A glycine-rich stretch of protein offers few side chains to grip, so a binder must hold it largely by hydrogen bonds to its backbone. The site studied here, on the molybdopterin synthase sulfur carrier subunit from Chloroflexota, combines such a stretch with a folded surface of mixed nonpolar and polar residues, and an 86-residue minibinder has to fit both. No affinity measurement supports what follows: every structure and outcome is a computed prediction.

Target sequence: MVTVYIPAALRKFSGDREKVDLELAGGGSLRRVIDLLEKECPGIKEPLMFEGGIHPSIAVFINDVQAAAGIIEQVPEDATVRLLPAMGGGALQGSAPRRSPREAPAT

Starting binder: GTLTFKVTISQKGAETPALTALVVYDKNGKSLGPALDKVTLKKDGKSEFLFPVDVPDDDKVVRAQVFMVPENPDNKVYVESIEDLN

At the start, binder strands 2 and 3 lie against the target's Phe61, Asp64, Gln66, Arg82 and Leu84. Binder strands 5 and 6 pair with the target's backbone along the tail that runs from Pro85 to Gln93. Each step alters the best design so far and is compared with it.

Step 1 changes binder Val23 to Ile and Val69 to Glu, a pair predicted to stabilize the complex. On strand 2, Ile23 rests against target Gln66 as valine did. On strand 5, Glu69 gives up valine's contact with target Leu84, instead meeting Pro7, hydrogen bonding to the backbone of Ala8 and forming a salt bridge with Arg11. A carboxylate suits those partners, but this step cannot divide the credit. Both changes are carried forward.

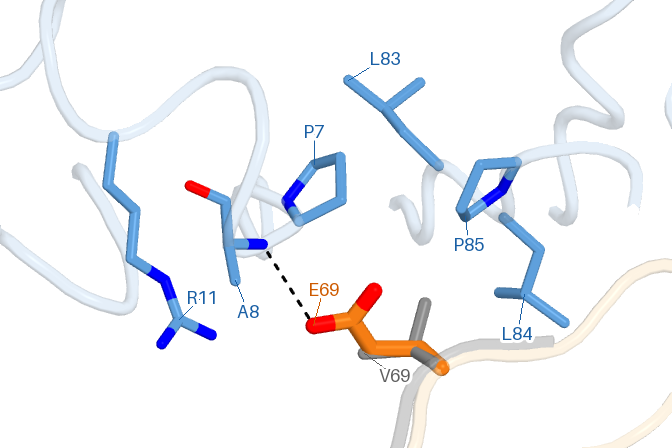
Binder Val69 to Glu near target Pro7, Ala8, Arg11 and Leu84, with the old side chain gray, the new one orange and target residues blue. Only one of the repeated predictions is pictured each time, with dashes for its possible hydrogen bonds; a bond that most other predictions lack is treated as absent in the text.

Step 2 changes binder Ile23 to Gln, which is predicted to destabilize the complex severely. The glutamine hydrogen bonds to target Gln66, but isoleucine's packing goes, as does the hydrogen bond from binder Ser31 to that same residue. The likely reading is that one polar contact merely replaces another, at the cost of a nonpolar surface. Ile23 stays.

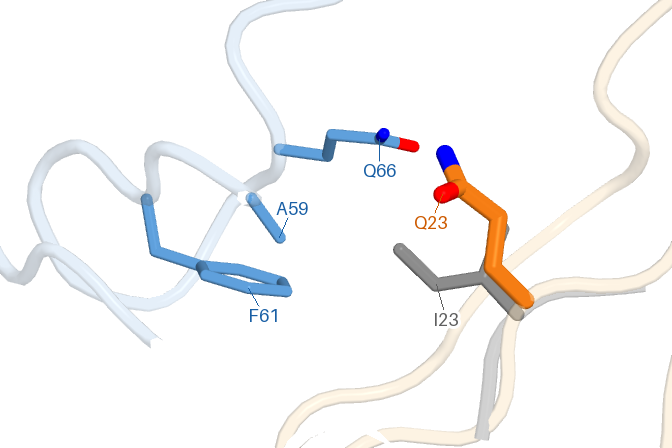
Binder Ile23 to Gln beside target Ala59, Phe61 and Gln66.

In step 3, binder Leu36 to Phe and Glu80 to Asp are together predicted to destabilize the complex. Phe36, on strand 3, keeps leucine's contacts with target Phe61 and Asp64 and also reaches Leu84. On strand 6, Glu80 only grazed target Gly90, and Asp80 grazes Gly90 and Gln93. The contacts reveal no clear cause, and neither change is kept.

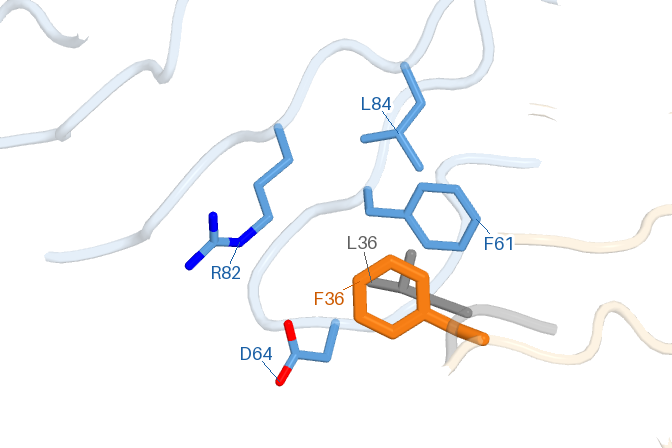
Binder Leu36 to Phe among target Phe61, Asp64, Arg82 and Leu84.

Step 4 combines binder Glu69 to Val with Ser81 to Pro, and the predicted effect is destabilizing. Val69 returns to target Leu84, leaving Pro7, Ala8 and Arg11. Pro81, on strand 6, loses serine's faint contact with the tail. Binder Arg63 gains a contact with target Ala91, and binder Gln65 moves its hydrogen bond from target Met87 to Gly88. Meanwhile binder Val66 loses its packing against target Met87, and binder Val79 its backbone bond to target Gly88. Proline lacks an amide hydrogen and may distort the strand, though either change could be responsible. Both are dropped.

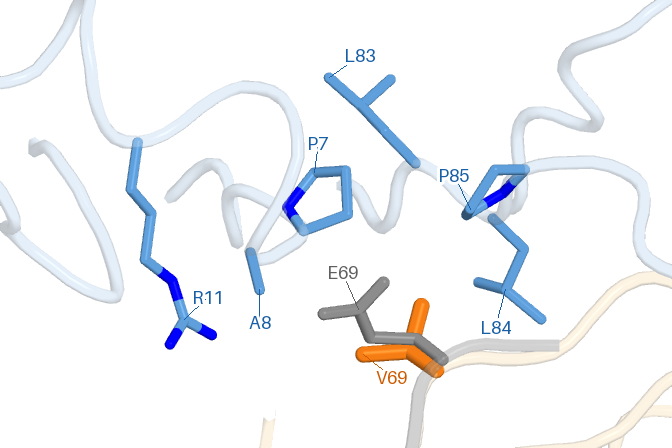
Binder Glu69 to Val near target Pro7, Ala8, Arg11 and Leu84.

Step 5 changes binder Glu69 to Lys. The prediction is a large destabilization of the complex. No reliable binding arrangement emerges, so the lysine's contacts cannot be read. Because the glutamate paired with target Arg11, repulsion between like charges is a plausible cause. Glu69 is retained.

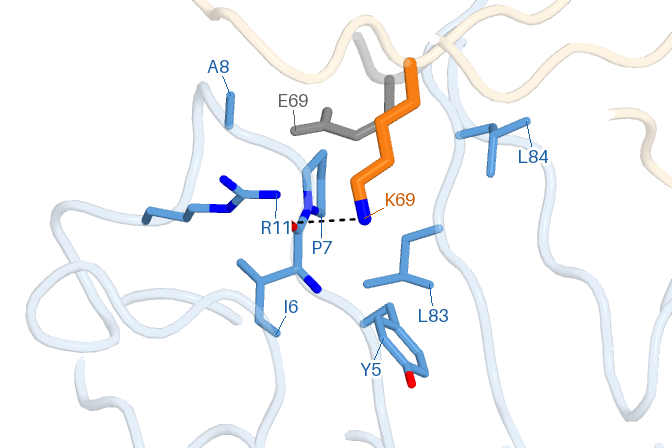
Binder Glu69 to Lys near target Pro7, Ala8 and Arg11.

Binder Phe67 to Gln, in step 6, is predicted to destabilize the complex sharply. The strand 5 ring lay across target Ile58, Ala59, Leu84, Pro85 and Ala86. Glutamine loses Ile58 and Pro85 while adding a hydrogen bond to the backbone of Ala86. The binder moves, breaking the links of its Gln65 to target Met87 and of its Val79 to target Gly88 and Gly89. The broad nonpolar ring seems to seat the binder in a way a flexible amide cannot, and Phe67 stays.

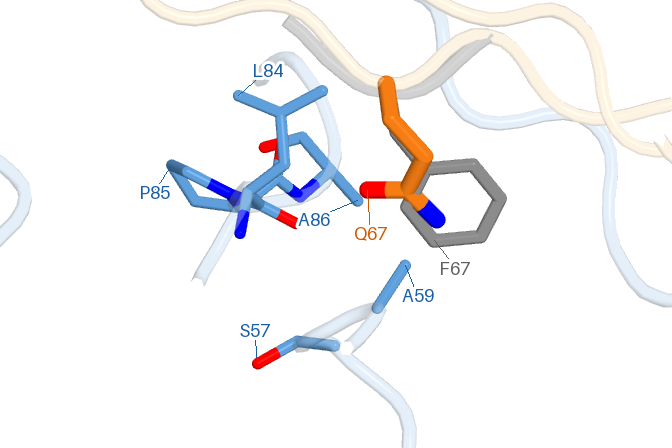
Binder Phe67 to Gln near target Ala59, Leu84, Pro85 and Ala86, with the old binder overlaid on the new pose.

Step 7 changes binder Glu83 to Arg and is predicted to stabilize the complex. Both side chains, on strand 6, only brush target Gln93. The gains lie elsewhere: binder Phe67 reaches target Ser57, while binder Leu19 and Pro34 recover their starting contacts with target Leu84 and Phe61, respectively. The charge reversal may act indirectly, since local contacts do not explain the result. Arg83 joins the best design so far.

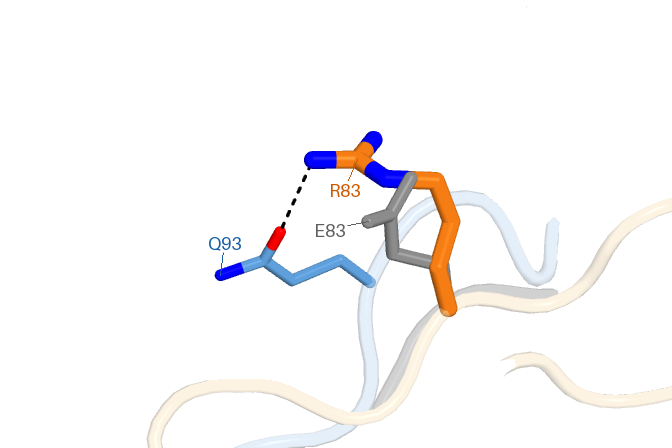
Binder Glu83 to Arg beside target Gln93.

For step 8, binder Val66 to Ile, the prediction is a less stable complex. Either residue on strand 5 pairs with the backbone of target Met87 and lies against it, and binder Arg83 now sits closer to target Gln93. No lost contact accounts for the outcome, though the extra carbon may fit poorly in a snug space. Val66 remains.

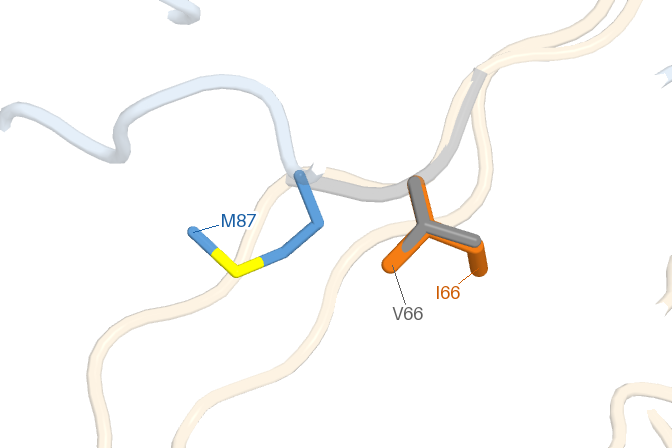
Binder Val66 to Ile beside target Met87.

Step 9 changes binder Val62 to Leu and Val66 to Lys, which together are predicted to destabilize the complex greatly. Position 62, also on strand 5, skims target Leu92 before and after. Lys66 keeps the backbone bond to target Met87 but loses the packing. Binder Ile9 picks up target Met87 and binder Leu36 reaches target Leu84, yet the contacts gained in step 7 disappear. A long, charged side chain probably suits methionine poorly, although Leu62 may share the blame. Neither is kept.

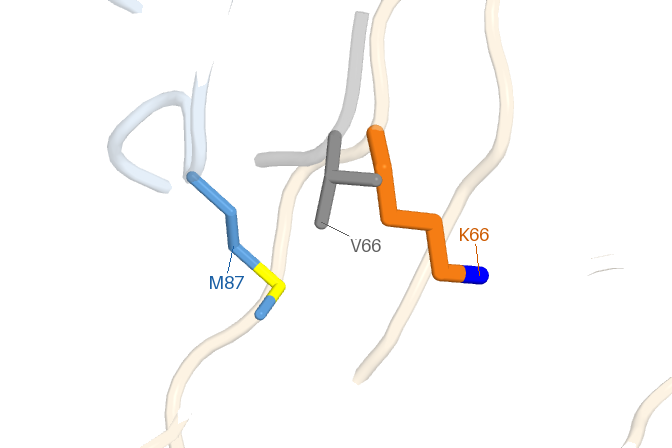
Binder Val66 to Lys beside target Met87.

In step 10, binder Asp84 to Asn is predicted to make the complex more stable. This strand 6 residue keeps its backbone pairing with target Gln93 and adds a hydrogen bond to the backbone of Ser95, while binder Arg83 settles against target Gln93. Unlike a carboxylate, an amide can donate a hydrogen bond as well as accept one, which may suit exposed backbone. Asn84 is carried forward.

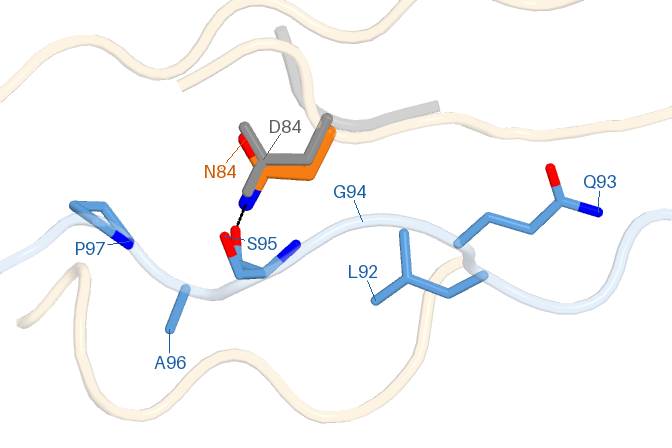
Binder Asp84 to Asn along the target's tail from Leu92 to Pro97.

Step 11, binder Lys46 to Ile, leaves the predicted stability essentially unchanged. Neither side chain at this strand 4 position makes lasting contact with the target, so the loss of charge presumably matters little. Lys46 stays.

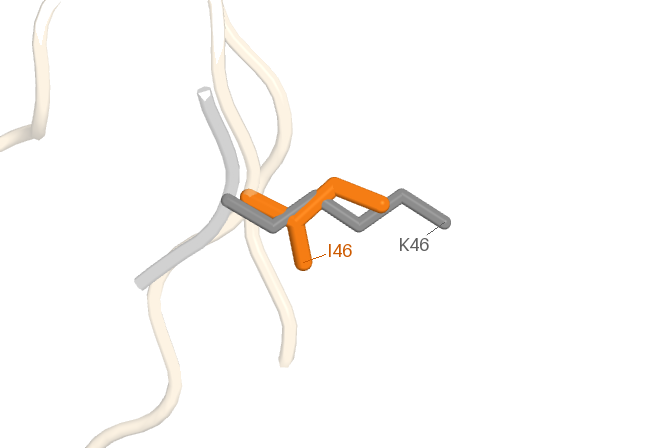
Binder Lys46 to Ile, with no target residue near enough to draw.

Step 12 changes binder Pro34 to Ala, with a stabilizing predicted effect on the complex. Alanine touches target Phe61 and Gln66 just as proline did, and binder Arg83 eases away from target Gln93. The contacts offer no explanation, but removing the proline ring may let strand 3 take a more comfortable shape. Ala34 enters the best design so far.

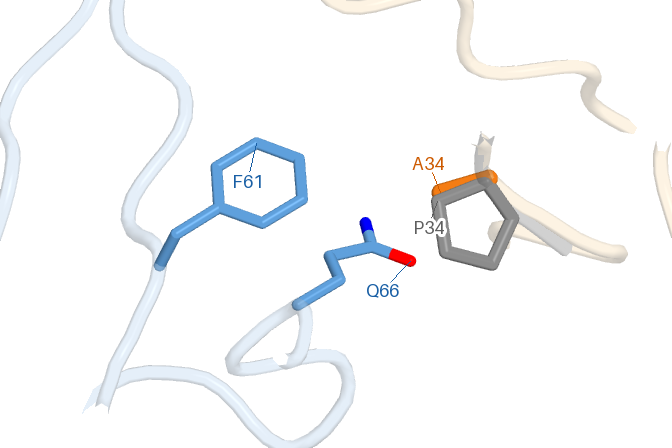
Binder Pro34 to Ala beside target Phe61 and Gln66.

Binder Ala64 to Arg, in step 13, is predicted neither to stabilize nor to destabilize the complex appreciably. The strand 5 alanine rested on target Leu92, whereas arginine only grazes Gln93. The binding arrangement shifts: binder Phe5 also leaves target Leu92, and binder Val79 loses target Gly88 and Gly89 while gaining Met87. The tail can apparently lie in more than one way at similar cost. Ala64 is retained.

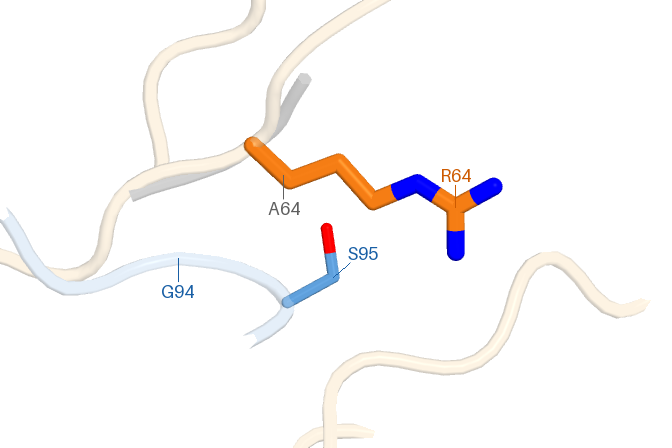
Binder Ala64 to Arg near target Gly94 and Ser95, with the old binder overlaid on the new pose.

Step 14 changes binder Ala64 to Asp, and predicted stability holds about level. Aspartate leaves target Leu92 and lightly touches Gly90 and Ala91. The arrangement shifts here too, with the same losses and gain at binder Phe5 and Val79. Since opposite charges fare alike, charge seems unimportant at this position. Ala64 stays.

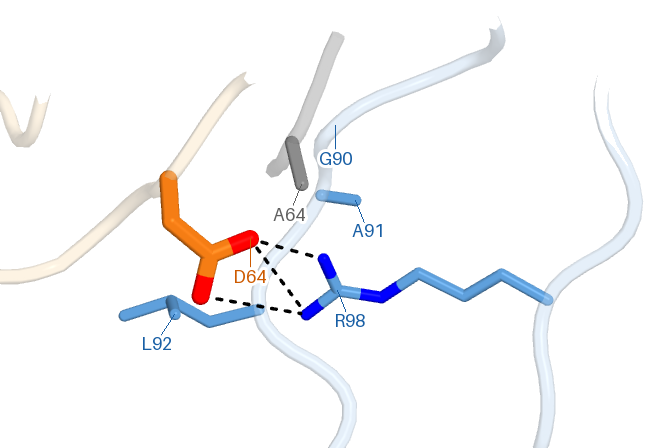
Binder Ala64 to Asp near target Gly90, Ala91, Leu92 and Arg98.

Step 15 pairs binder Leu36 to Trp with Asp59 to Val and is predicted to destabilize the complex. Trp36 keeps target Phe61 and Asp64 and adds a hydrogen bond to the backbone of Asp64. In a binder loop, Val59 loses aspartate's contact with target Arg99. Binder Leu19 leaves target Leu84, while binder Arg83 regains target Gln93. Crowding by the large ring or the loss of an acid beside arginine could each explain the result. Both changes are discarded.

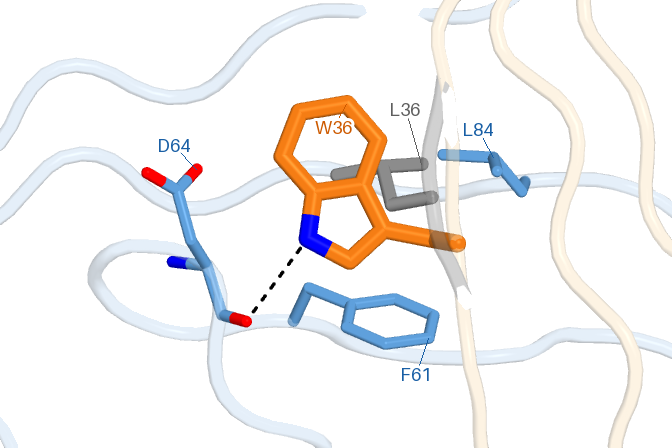
Binder Leu36 to Trp among target Phe61, Asp64 and Leu84.

Step 16 makes the change of binder Glu69 to Val on its own, with little predicted effect on the complex. Valine trades the contacts with target Pro7, Ala8 and Arg11 for one with Leu84, and binder Arg83 closes on target Gln93. In this background, nonpolar packing seems about as useful as the salt bridge. That points toward Ile23 for the gain in step 1 and Pro81 for the loss in step 4, though the design has changed since then. Glu69 stays.

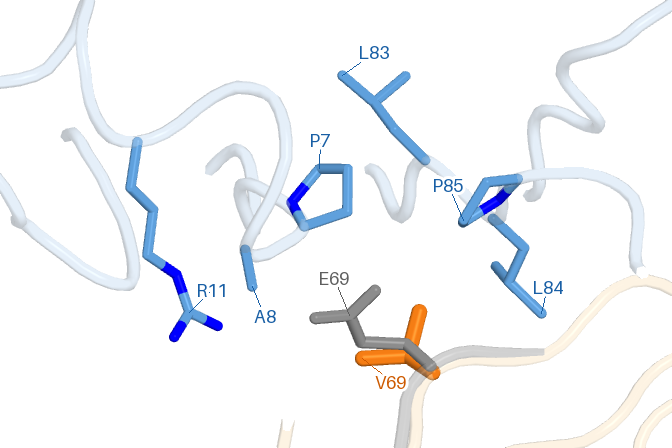
Binder Glu69 to Val near target Pro7, Arg11, Leu84 and Pro85.

Step 17 changes binder Ala21 to Leu, and the complex is predicted to be far less stable. The strand 2 residue still meets target Phe61, but its neighbours lose their hold: binder Leu19 on target Arg82, binder Ala34 on target Gln66, and binder Leu36 on target Asp64. The larger side chain probably props the two surfaces apart. Ala21 is kept.

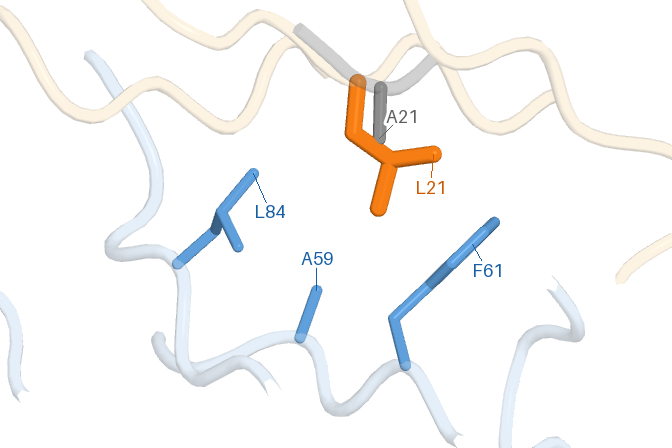
Binder Ala21 to Leu near target Ala59, Phe61 and Leu84.

The best design overall is the one from step 12, carrying Val23 to Ile, Pro34 to Ala, Val69 to Glu, Glu83 to Arg and Asp84 to Asn. Together these are predicted to stabilize the complex greatly relative to the start, and the interface is modelled with confidence.

Final binder: GTLTFKVTISQKGAETPALTALIVYDKNGKSLGAALDKVTLKKDGKSEFLFPVDVPDDDKVVRAQVFMEPENPDNKVYVESIRNLN

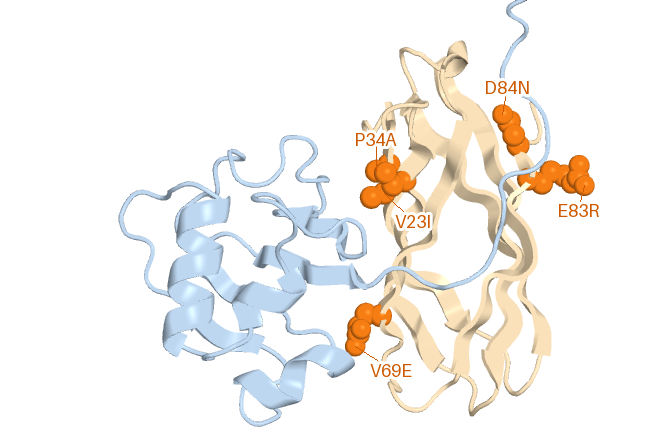
The final complex, with the target pale blue, the binder pale orange and side chains that differ from the start as orange spheres.

On this target's folded surface, the predictions favor a close, mostly nonpolar fit. Binder position 67 wants a broad ring such as Phe over the target patch around Ala59, Leu84 and Pro85. Small alanines at binder positions 21 and 34 suit target Phe61, and nonpolar Ile at binder position 23 suits target Gln66. Binder position 69 accepts either Glu toward target Arg11 or Val toward target Leu84.

Along the tail, the predictions favor backbone pairing through binder positions 66, 68, 79, 82 and 84, with compact Val at 66 against target Met87 and an Asn amide at 84 for the backbone of target Ser95. Arg is preferred to Glu at binder position 83 for unclear reasons, while positions 46 and 64 tolerate the changes tried.

In the binder, the predictions argue against bulk at 21, a longer side chain at 66, a polar amide at 23 or 67, and positive charge at 69. Aromatic rings at 36 and proline at 81 are also suspect, though they appear only alongside other changes. An added hydrogen bond is not expected to repay the loss of well-fitted nonpolar packing on this target.